The target is ribosomal protein L39E from Negativicoccus succinicivorans.

Target sequence: MAGNRDLIDGVSAALYNAFGVPVYTDFQRQNAIFPCFFIERITHGEEQELDRRYWRTNHFDIHYFATRDGVDIDTLELTDIADTMTLVLEYIDVGGALVRGERMEWRETDGVLHFYISYDFHIMRPREKVENMQTLDAKGRVNDGNKEN

Starting minibinder sequence: GISYELEVEDLPEERQLLATIRITRDGVVRTVRVSRPSRNITVEQLAERGARMARHVGNNPGFANAPAETEFTSN

Predicted starting complex, target first:
Amino acid sequence: MAGNRDLIDGVSAALYNAFGVPVYTDFQRQNAIFPCFFIERITHGEEQELDRRYWRTNHFDIHYFATRDGVDIDTLELTDIADTMTLVLEYIDVGGALVRGERMEWRETDGVLHFYISYDFHIMRPREKVENMQTLDAKGRVNDGNKEN
Amino acid sequence: GISYELEVEDLPEERQLLATIRITRDGVVRTVRVSRPSRNITVEQLAERGARMARHVGNNPGFANAPAETEFTSN
């Protein structure tokens, strides 16, 4: 729900802050400026674990296009981009919460870097309207000892 | 508080250059190591890339939560 937009915004902000190039979520090659990123959400899901606790999964394929037509590619550049993405996307701010990126891998296909990453987290769905419940249970954060000053 | 230390070493037996970047933020130390084929990159180029990587590590919101050591190797 609200987490999907915040998640895509968090990924986009992390990439733009690091690379200073356009980050697209709706990619049209003829209108695009290169170099650029394209964030494609491959899958997302939600699985009940226990009672009101759900495990929400999000798997992304983040494209990096160094050139419009995928020619004249510097392979070392793509490696450096991928390594930087690993560091930059390791933890992102999603709606004010830290979310950890996991299962990172990348490959080059037809001159395009594909960077795969998952952002998975627990959420608590609200209880059915029980009038005496005042506990705030909405939390969409991967807990790996995250702290931010 | 954020400090950076960067060192580039020539590893001729591996035909690699190795950058070791140590980032200290609020008393927490992270180390990033990057190796690249020495024929594909100069010391100056690897140092420049290492400096950029160090800034991204130091500015990452999860600095204290990330692994203390990360290593990248390129062919």
């Amino acid at each position: 729900m609200a987490g999907n937009r915040d998640l895509i915004d968090g990924v986009s902000a992390a990439l733009y802050n690091a690379f200073g190039v356009p980050v697209y979520t709706d990619f049209q090659r003829q209108n695009a400026i290169f170099p650029c990123f394209f964030i494609e959400r491959i899958t997302h899901g939600e699985e009940q674990e226990l009672d009101r606790r759900y495990w929400r999964t999000n798997h992304f394929d983040i494209h990096y296009f160094a050139t419009r037509d995928g020619v004249d590619i510097d392979t070392l550049e793509l490696t450096d981009i991928a390594d930087t993405m690993t560091l930059v996307l390791e933890y992102i701010d999603v709606g004010g919460a830290l979310v950890r990126g996991e299962r990172m891998e990348w490959r080059e296909t037809d001159g395009v870097l594909h960077f795969y990453i998952s952002y998975d987290f627990h959420i608590m769905r609200p209880r059915e309207k029980v009038e005496n419940m005042q506990t705030l249970d909405a939390k969409g954060r991967v807990n790996d000892g995250n702290k931010e000053n | 508080g954020i400090s950076y230390e960067l060192e580039v070493e020539d590893l001729p037996e591996e035909r690699q250059l190795l950058a070791t970047i140590r980032i200290t933020r609020d008393g927490v130390v992270r180390t990033v190591r990057v190796s690249r084929p020495s024929r594909n990159i100069t010391v100056e180029q690897l140092a420049e890339r290492g400096a950029r990587m160090a800034r991204h590590v130091g500015n990452n919101p999860g600095f204290a939560n990330a692994p203390a050591e990360t290593e990248f190797t390129s062919n």

All structures and binding changes described here are computed predictions, not measurements.

Met53→Arg/Asn65→Gln is predicted to weaken binding greatly relative to the starting design. Originally, the binder's helical Met53 rests against target Asp83 and Leu87, while its loop residue Asn65 touches target Tyr91 and hydrogen-bonds to it through its own backbone. The variant has no reliable binding arrangement, so neither change can be singled out.

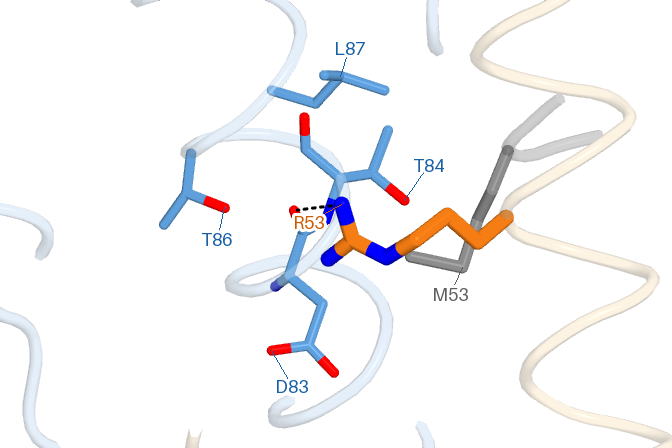
Met53→Arg beside target Asp83, Thr84, Thr86 and Leu87, with the old side chain gray, the new one orange and target residues blue. Here and below, any dashes link polar atoms that lie close in one sampled model; the text goes by what most predictions agree on, which may be fewer bonds.

Asn40→Leu/His56→Ala gives a far better predicted binder and becomes the best design so far. In a binder loop, Asn40 only grazes target Leu76, whereas leucine settles against Thr75 and Leu76. On the binder's helix, alanine keeps histidine's contact with target Ala18 but gives up Thr84 and Val88. Added nonpolar contact, relief of crowding or both could explain the gain.

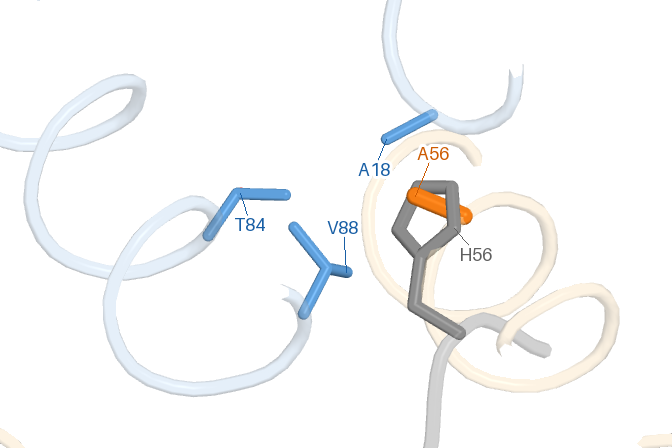
His56→Ala with target Ala18, Thr84 and Val88.

Made on that design, Ala56→Arg/Gly62→Ser is expected to reduce affinity sharply. Binder Ala56 faces target Ala18, and loop residue Gly62 skims target Tyr91 and Leu98. The variant cannot be placed confidently, perhaps because arginine needs more room than this site offers.

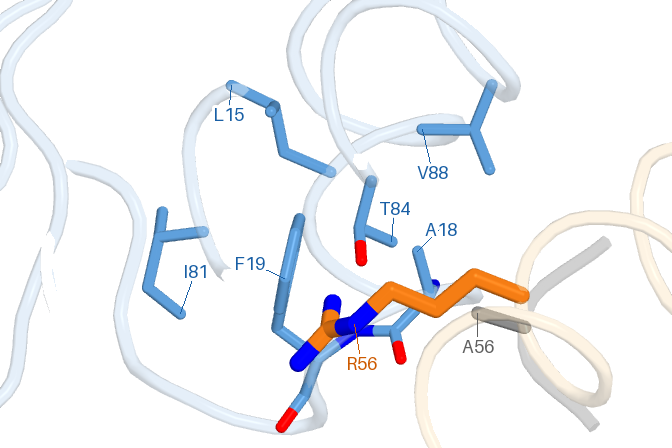
Ala56→Arg overlaid on the earlier pose, near target Ala18, Phe19, Thr84 and Val88.

Leu40→His/Asn60→Trp is predicted to be highly damaging. Histidine retains target Leu76 but loses Thr75. In the binder's loop, tryptophan keeps asparagine's hydrogen bond to the backbone of target Val88 and adds contacts with Leu87 and Tyr91. However, binder Met53 and Phe72 each lose some packing, suggesting that the bulky ring is accommodated at a cost.

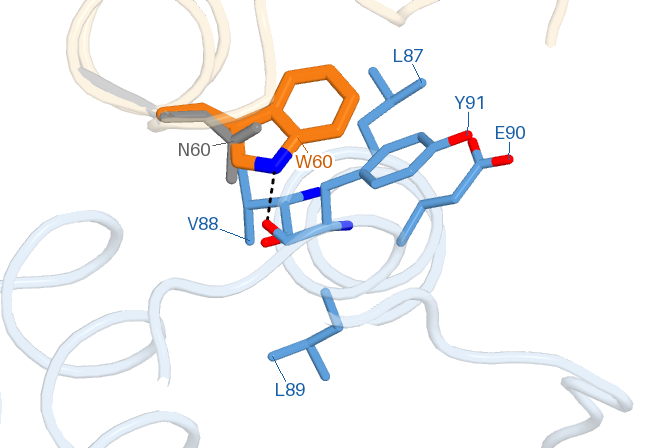
Asn60→Trp near target Leu87, Val88 and Tyr91, with the old binder overlaid on the new pose.

A poorer predicted binder results from Leu40→Lys/Phe72→Leu. Lysine hardly reaches target Leu76 and leaves Thr75. On the binder's last strand, Leu72 keeps target Asp83 and Leu87 but misses Thr86, which the larger phenylalanine touches. Reduced packing at either site may be responsible.

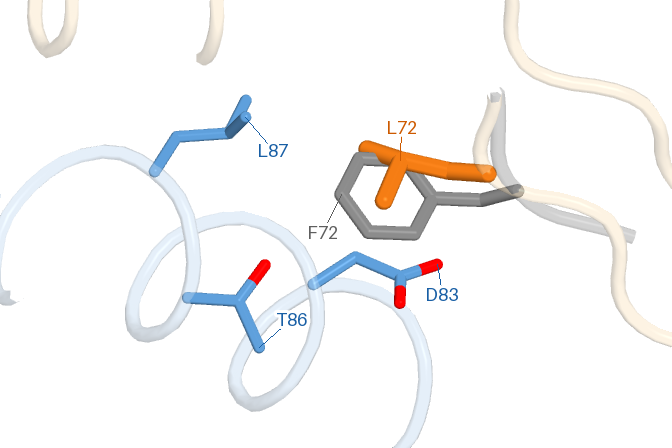
Phe72→Leu with target Asp83, Thr86 and Leu87.

Ala56→Asn/Phe72→Ile is predicted to weaken binding severely, and no dependable pose emerges. A larger, polar side chain may fit poorly against target Ala18, and branched isoleucine may not replace the ring lying over target Asp83, Thr86 and Leu87.

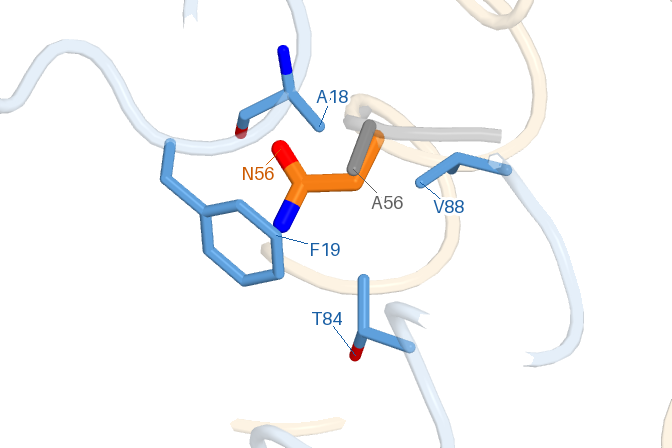
Ala56→Asn overlaid on the earlier pose, near target Ala18, Phe19, Thr84 and Val88.

With Asn60→Leu/Gly62→Leu, the variant is a far poorer predicted binder. Leu60 meets target Leu87 and Val88, and Leu62 meets target Tyr91 and Leu98, but the hydrogen bond to the Val88 backbone disappears. A leucine side chain cannot donate that bond, and replacing glycine may also strain the binder's loop.

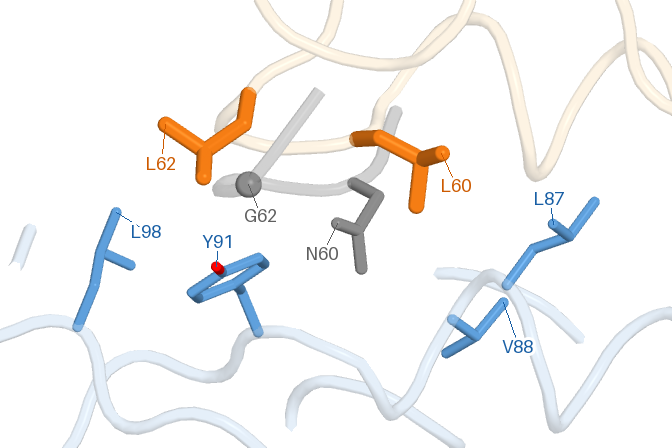
Asn60→Leu/Gly62→Leu with target Leu87, Val88, Tyr91 and Leu98.

Arg36→Asn/Gly62→Ala is expected to reduce affinity greatly. From a binder strand, Arg36 lies against target Leu76 and forms salt bridges with Asp80 and Asp83. Neutral asparagine cannot replace that charge pairing, although without a trustworthy pose the effects of the two changes remain unresolved.

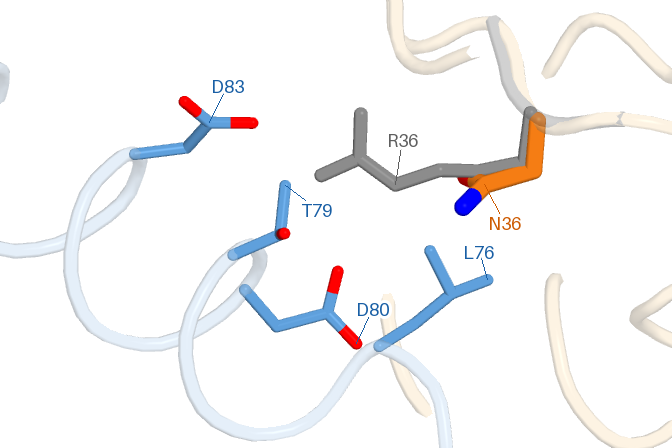
Arg36→Asn overlaid on the earlier pose, near target Leu76, Thr79, Asp80 and Asp83.

Arg49→Asp/Val57→Ile, both in the binder's helix, is predicted to be very damaging. Arg49 pairs with target Asp74 and Asp80, and Val57 touches target Leu87. The variant docks differently, with Asp49 against target Asn31 and Ile33, and Ile57 against target Tyr16. Repulsion between the new aspartate and the original acidic patch is a plausible cause.

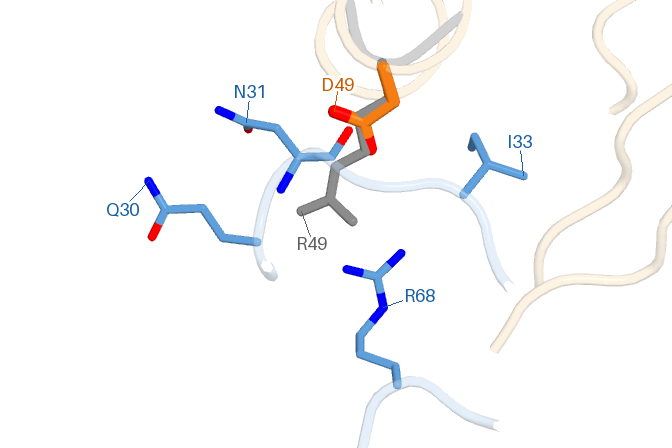
Arg49→Asp near target Gln30, Asn31, Ile33 and Arg68, with the old binder overlaid on the new pose.

Gln45→Arg/Ala66→Leu is expected to enhance affinity, and both changes join the best design so far. On the binder's helix, Gln45 has no steady partner, whereas arginine pairs with target Asp74. Binder Arg49 exchanges that partner for target Glu77. In the binder's loop, Leu66 packs against target Leu87 and Glu90, where alanine only brushes Glu90 and Tyr91. Wider charge pairing and fuller packing may both help.

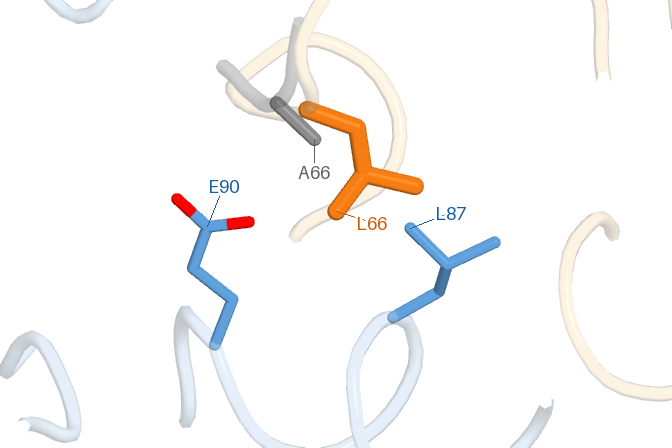
Ala66→Leu near target Leu87 and Glu90, with the old binder overlaid on the new pose.

Against this updated design, Ala56→Gly/Phe72→Leu is predicted to weaken binding. Glycine loses most contact with target Ala18 and generally destabilizes helices. Binder Leu72 keeps target Asp83 but loses Leu87, so both replacements may be too small.

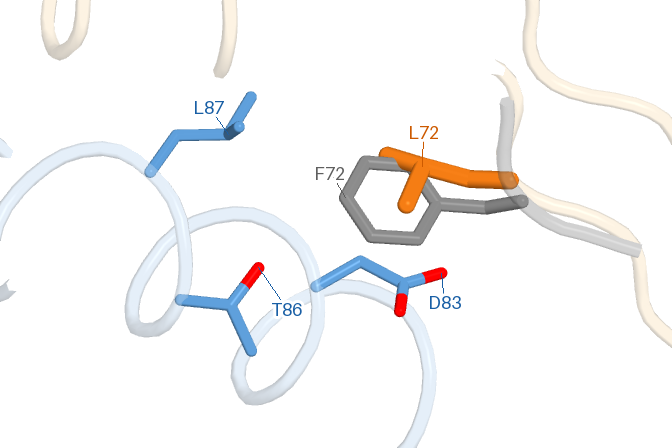
Phe72→Leu beside target Asp83, Thr86 and Leu87.

Arg36→Tyr/Thr70→Trp makes a much poorer predicted binder. Tyrosine preserves contact with target Leu76 but not the salt bridges to Asp80 and Asp83, and binder Arg49 loses its salt bridges too. On the binder's last strand, tryptophan extends threonine's contact with target Leu87 to Thr86 and Glu90, apparently without making up for the lost charge pairing.

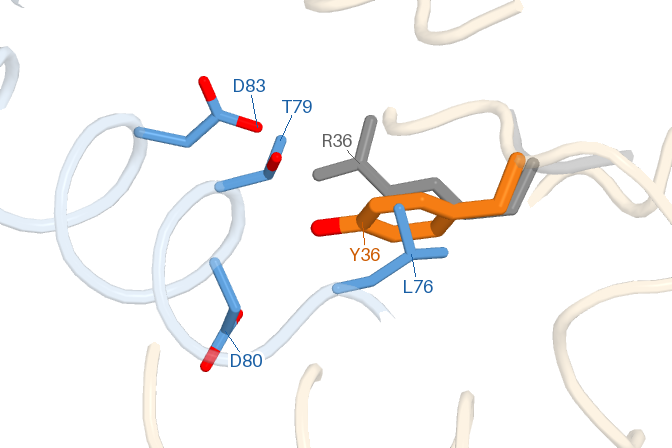
Arg36→Tyr with target Leu76, Thr79, Asp80 and Asp83.

Arg49→Tyr/Ser74→Phe is predicted to be tolerated, with little net change, and is not carried forward. Tyrosine trades salt bridges with target Glu77 and Asp80 for hydrogen bonds to Thr84 and the Asp80 backbone. On the binder's last strand, Phe74 covers target Leu76 and Thr79, where serine makes scant contact. These gains may balance the losses.

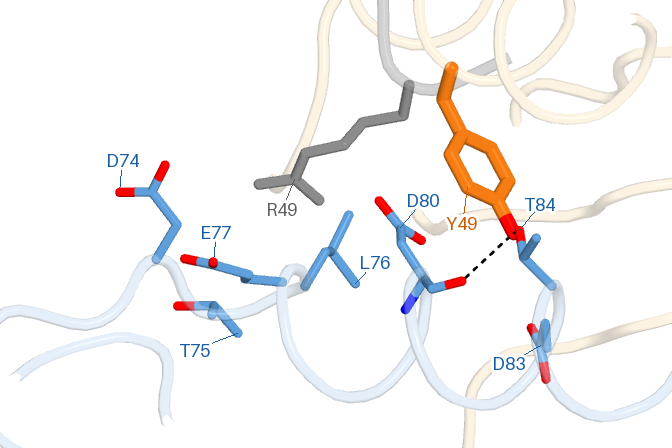
Arg49→Tyr with target Leu76, Glu77, Asp80 and Thr84.

Arg36→Asn/Leu66→Tyr is expected to reduce affinity. Asparagine still touches target Leu76 but forfeits the salt bridges to Asp80 and Asp83, a likely cost. Tyrosine stays against target Leu87 and hydrogen-bonds to its backbone, but leaves Glu90. The binder also shifts, complicating the interpretation.

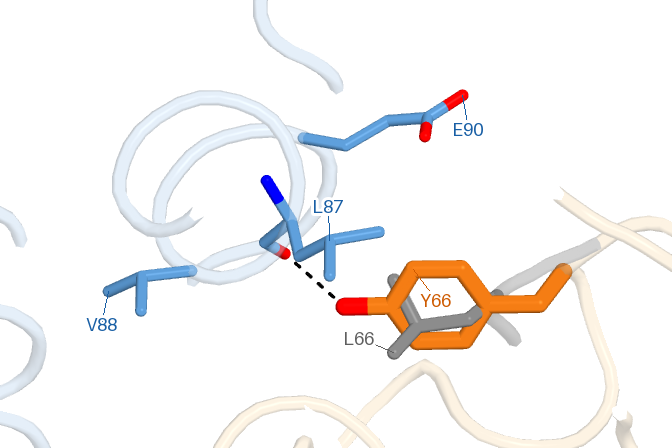
Leu66→Tyr with target Leu87, Val88 and Glu90.

Binding is predicted to weaken greatly with Met53→Asn/Gly62→Tyr. Asparagine largely loses methionine's packing against target Asp83 and Thr84. Tyrosine reaches well beyond glycine to target Tyr91, Ile92, Asp93 and Leu98, hydrogen-bonding to Asp93. Poorer central packing or loop strain may outweigh these peripheral gains.

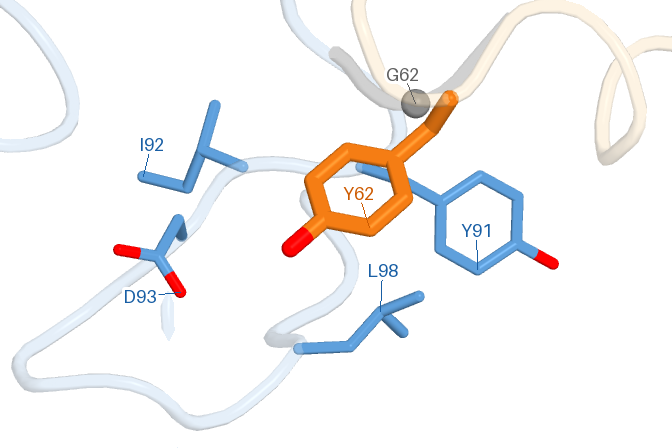
Gly62→Tyr with target Tyr91, Ile92, Asp93 and Leu98.

Leu40→Gly/Arg49→Leu leaves predicted binding about the same and is not retained. Glycine nearly loses target Leu76, while leucine keeps only arginine's packing against target Asp80. The binder shifts and its Arg45 now pairs with that aspartate, suggesting that a nearby positive charge can substitute.

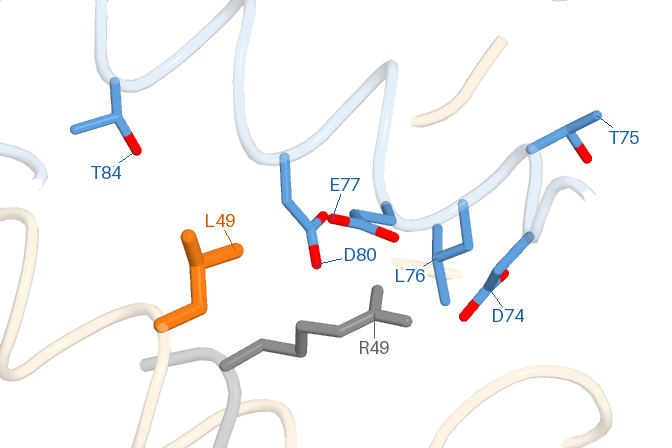
Arg49→Leu with target Asp74, Leu76, Glu77 and Asp80.

Leu66→Pro/Phe72→Tyr is a poorer predicted binder. Proline touches target Tyr91 instead of Leu87 and Glu90. Tyrosine preserves phenylalanine's packing and adds hydrogen bonds to target Thr86 and the Asp83 backbone. Proline's rigidity may distort the binder's loop, or burying the new hydroxyl may cost more than it returns.

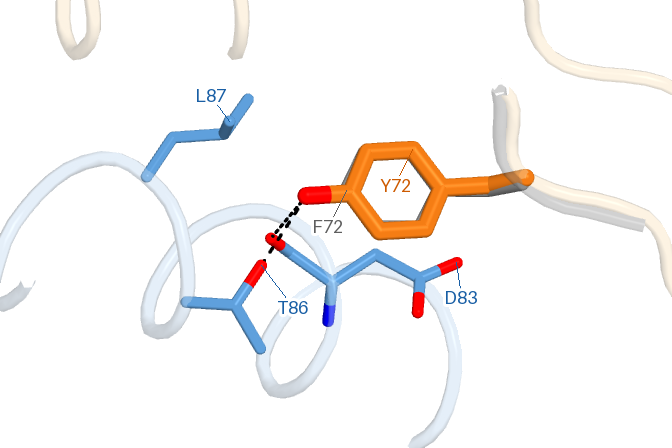
Phe72→Tyr with target Asp83, Thr86 and Leu87.

Glu9→Asp/Leu40→Pro is predicted to be damaging. Position 9, on the binder's first strand, has no lasting target contact either way. Proline still meets target Leu76, but binder Arg36 and Ile41 no longer do, possibly because the loop is reshaped.

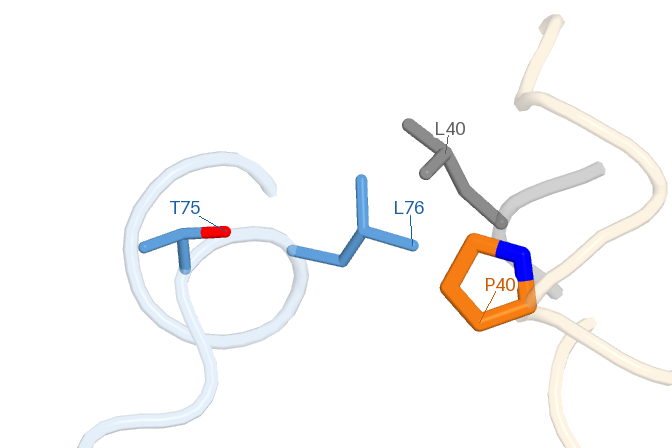
Leu40→Pro with target Thr75 and Leu76.

Asn59→His/Glu69→Trp is expected to leave affinity essentially unchanged and is not kept. At the end of the binder's helix, histidine, like asparagine, only skims target Asn17. Neither side chain at binder strand position 69 steadily engages the target, consistent with the neutral result.

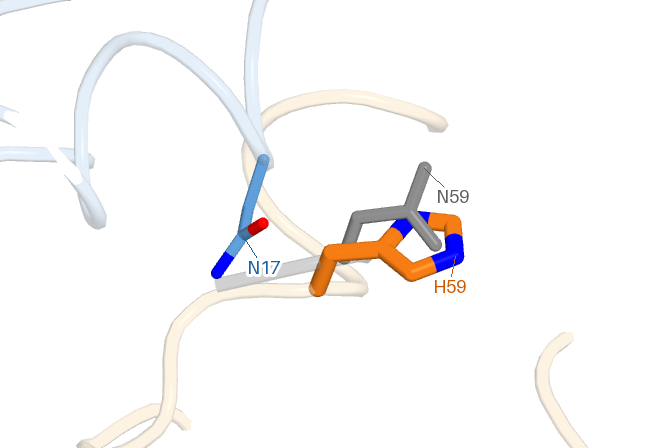
Asn59→His with target Asn17.

The best design overall carries Asn40→Leu/Gln45→Arg/His56→Ala/Ala66→Leu. It is a far better predicted binder than the starting design, with a confidently modelled interface.

Its sequence: GISYELEVEDLPEERQLLATIRITRDGVVRTVRVSRPSRLITVERLAERGARMARAVGNNPGFANLPAETEFTSN

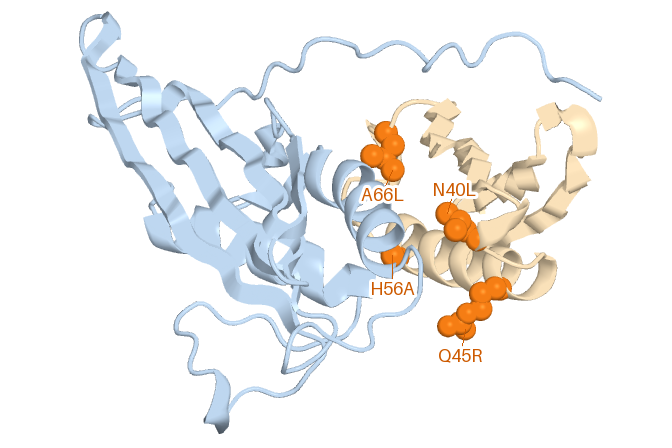
The whole final complex, with the target pale blue, the binder pale orange and side chains that differ from the start as orange spheres.

The predictions favor a binder that brings positive charge to the target's acidic Asp74, Glu77, Asp80 and Asp83. Binder Arg36, Arg45, Arg49 and Arg52 supply it. Every variant lacking Arg36 fares worse, whereas position 49 can accept tyrosine or leucine alongside other changes.

They also favor nonpolar packing around two target leucines. Binder Leu40 and Ile41 meet target Leu76, although Leu40 is dispensable in one variant. Binder Val32, Val57, Leu66, Thr70 and Phe72 surround target Leu87, with binder Met53 nearby against target Asp83 and Thr84. A small alanine at binder position 56 appears to suit target Ala18, and asparagine at binder position 60 supplies a hydrogen bond to the backbone of target Val88.

On the binder, the predictions argue against negative charge at 49, arginine or asparagine at 53 or 56, proline at 40 or 66, and replacing Asn60, Gly62 or Phe72, even when the replacement adds contacts. Because every variant combines two changes, these preferences at individual positions remain inferences.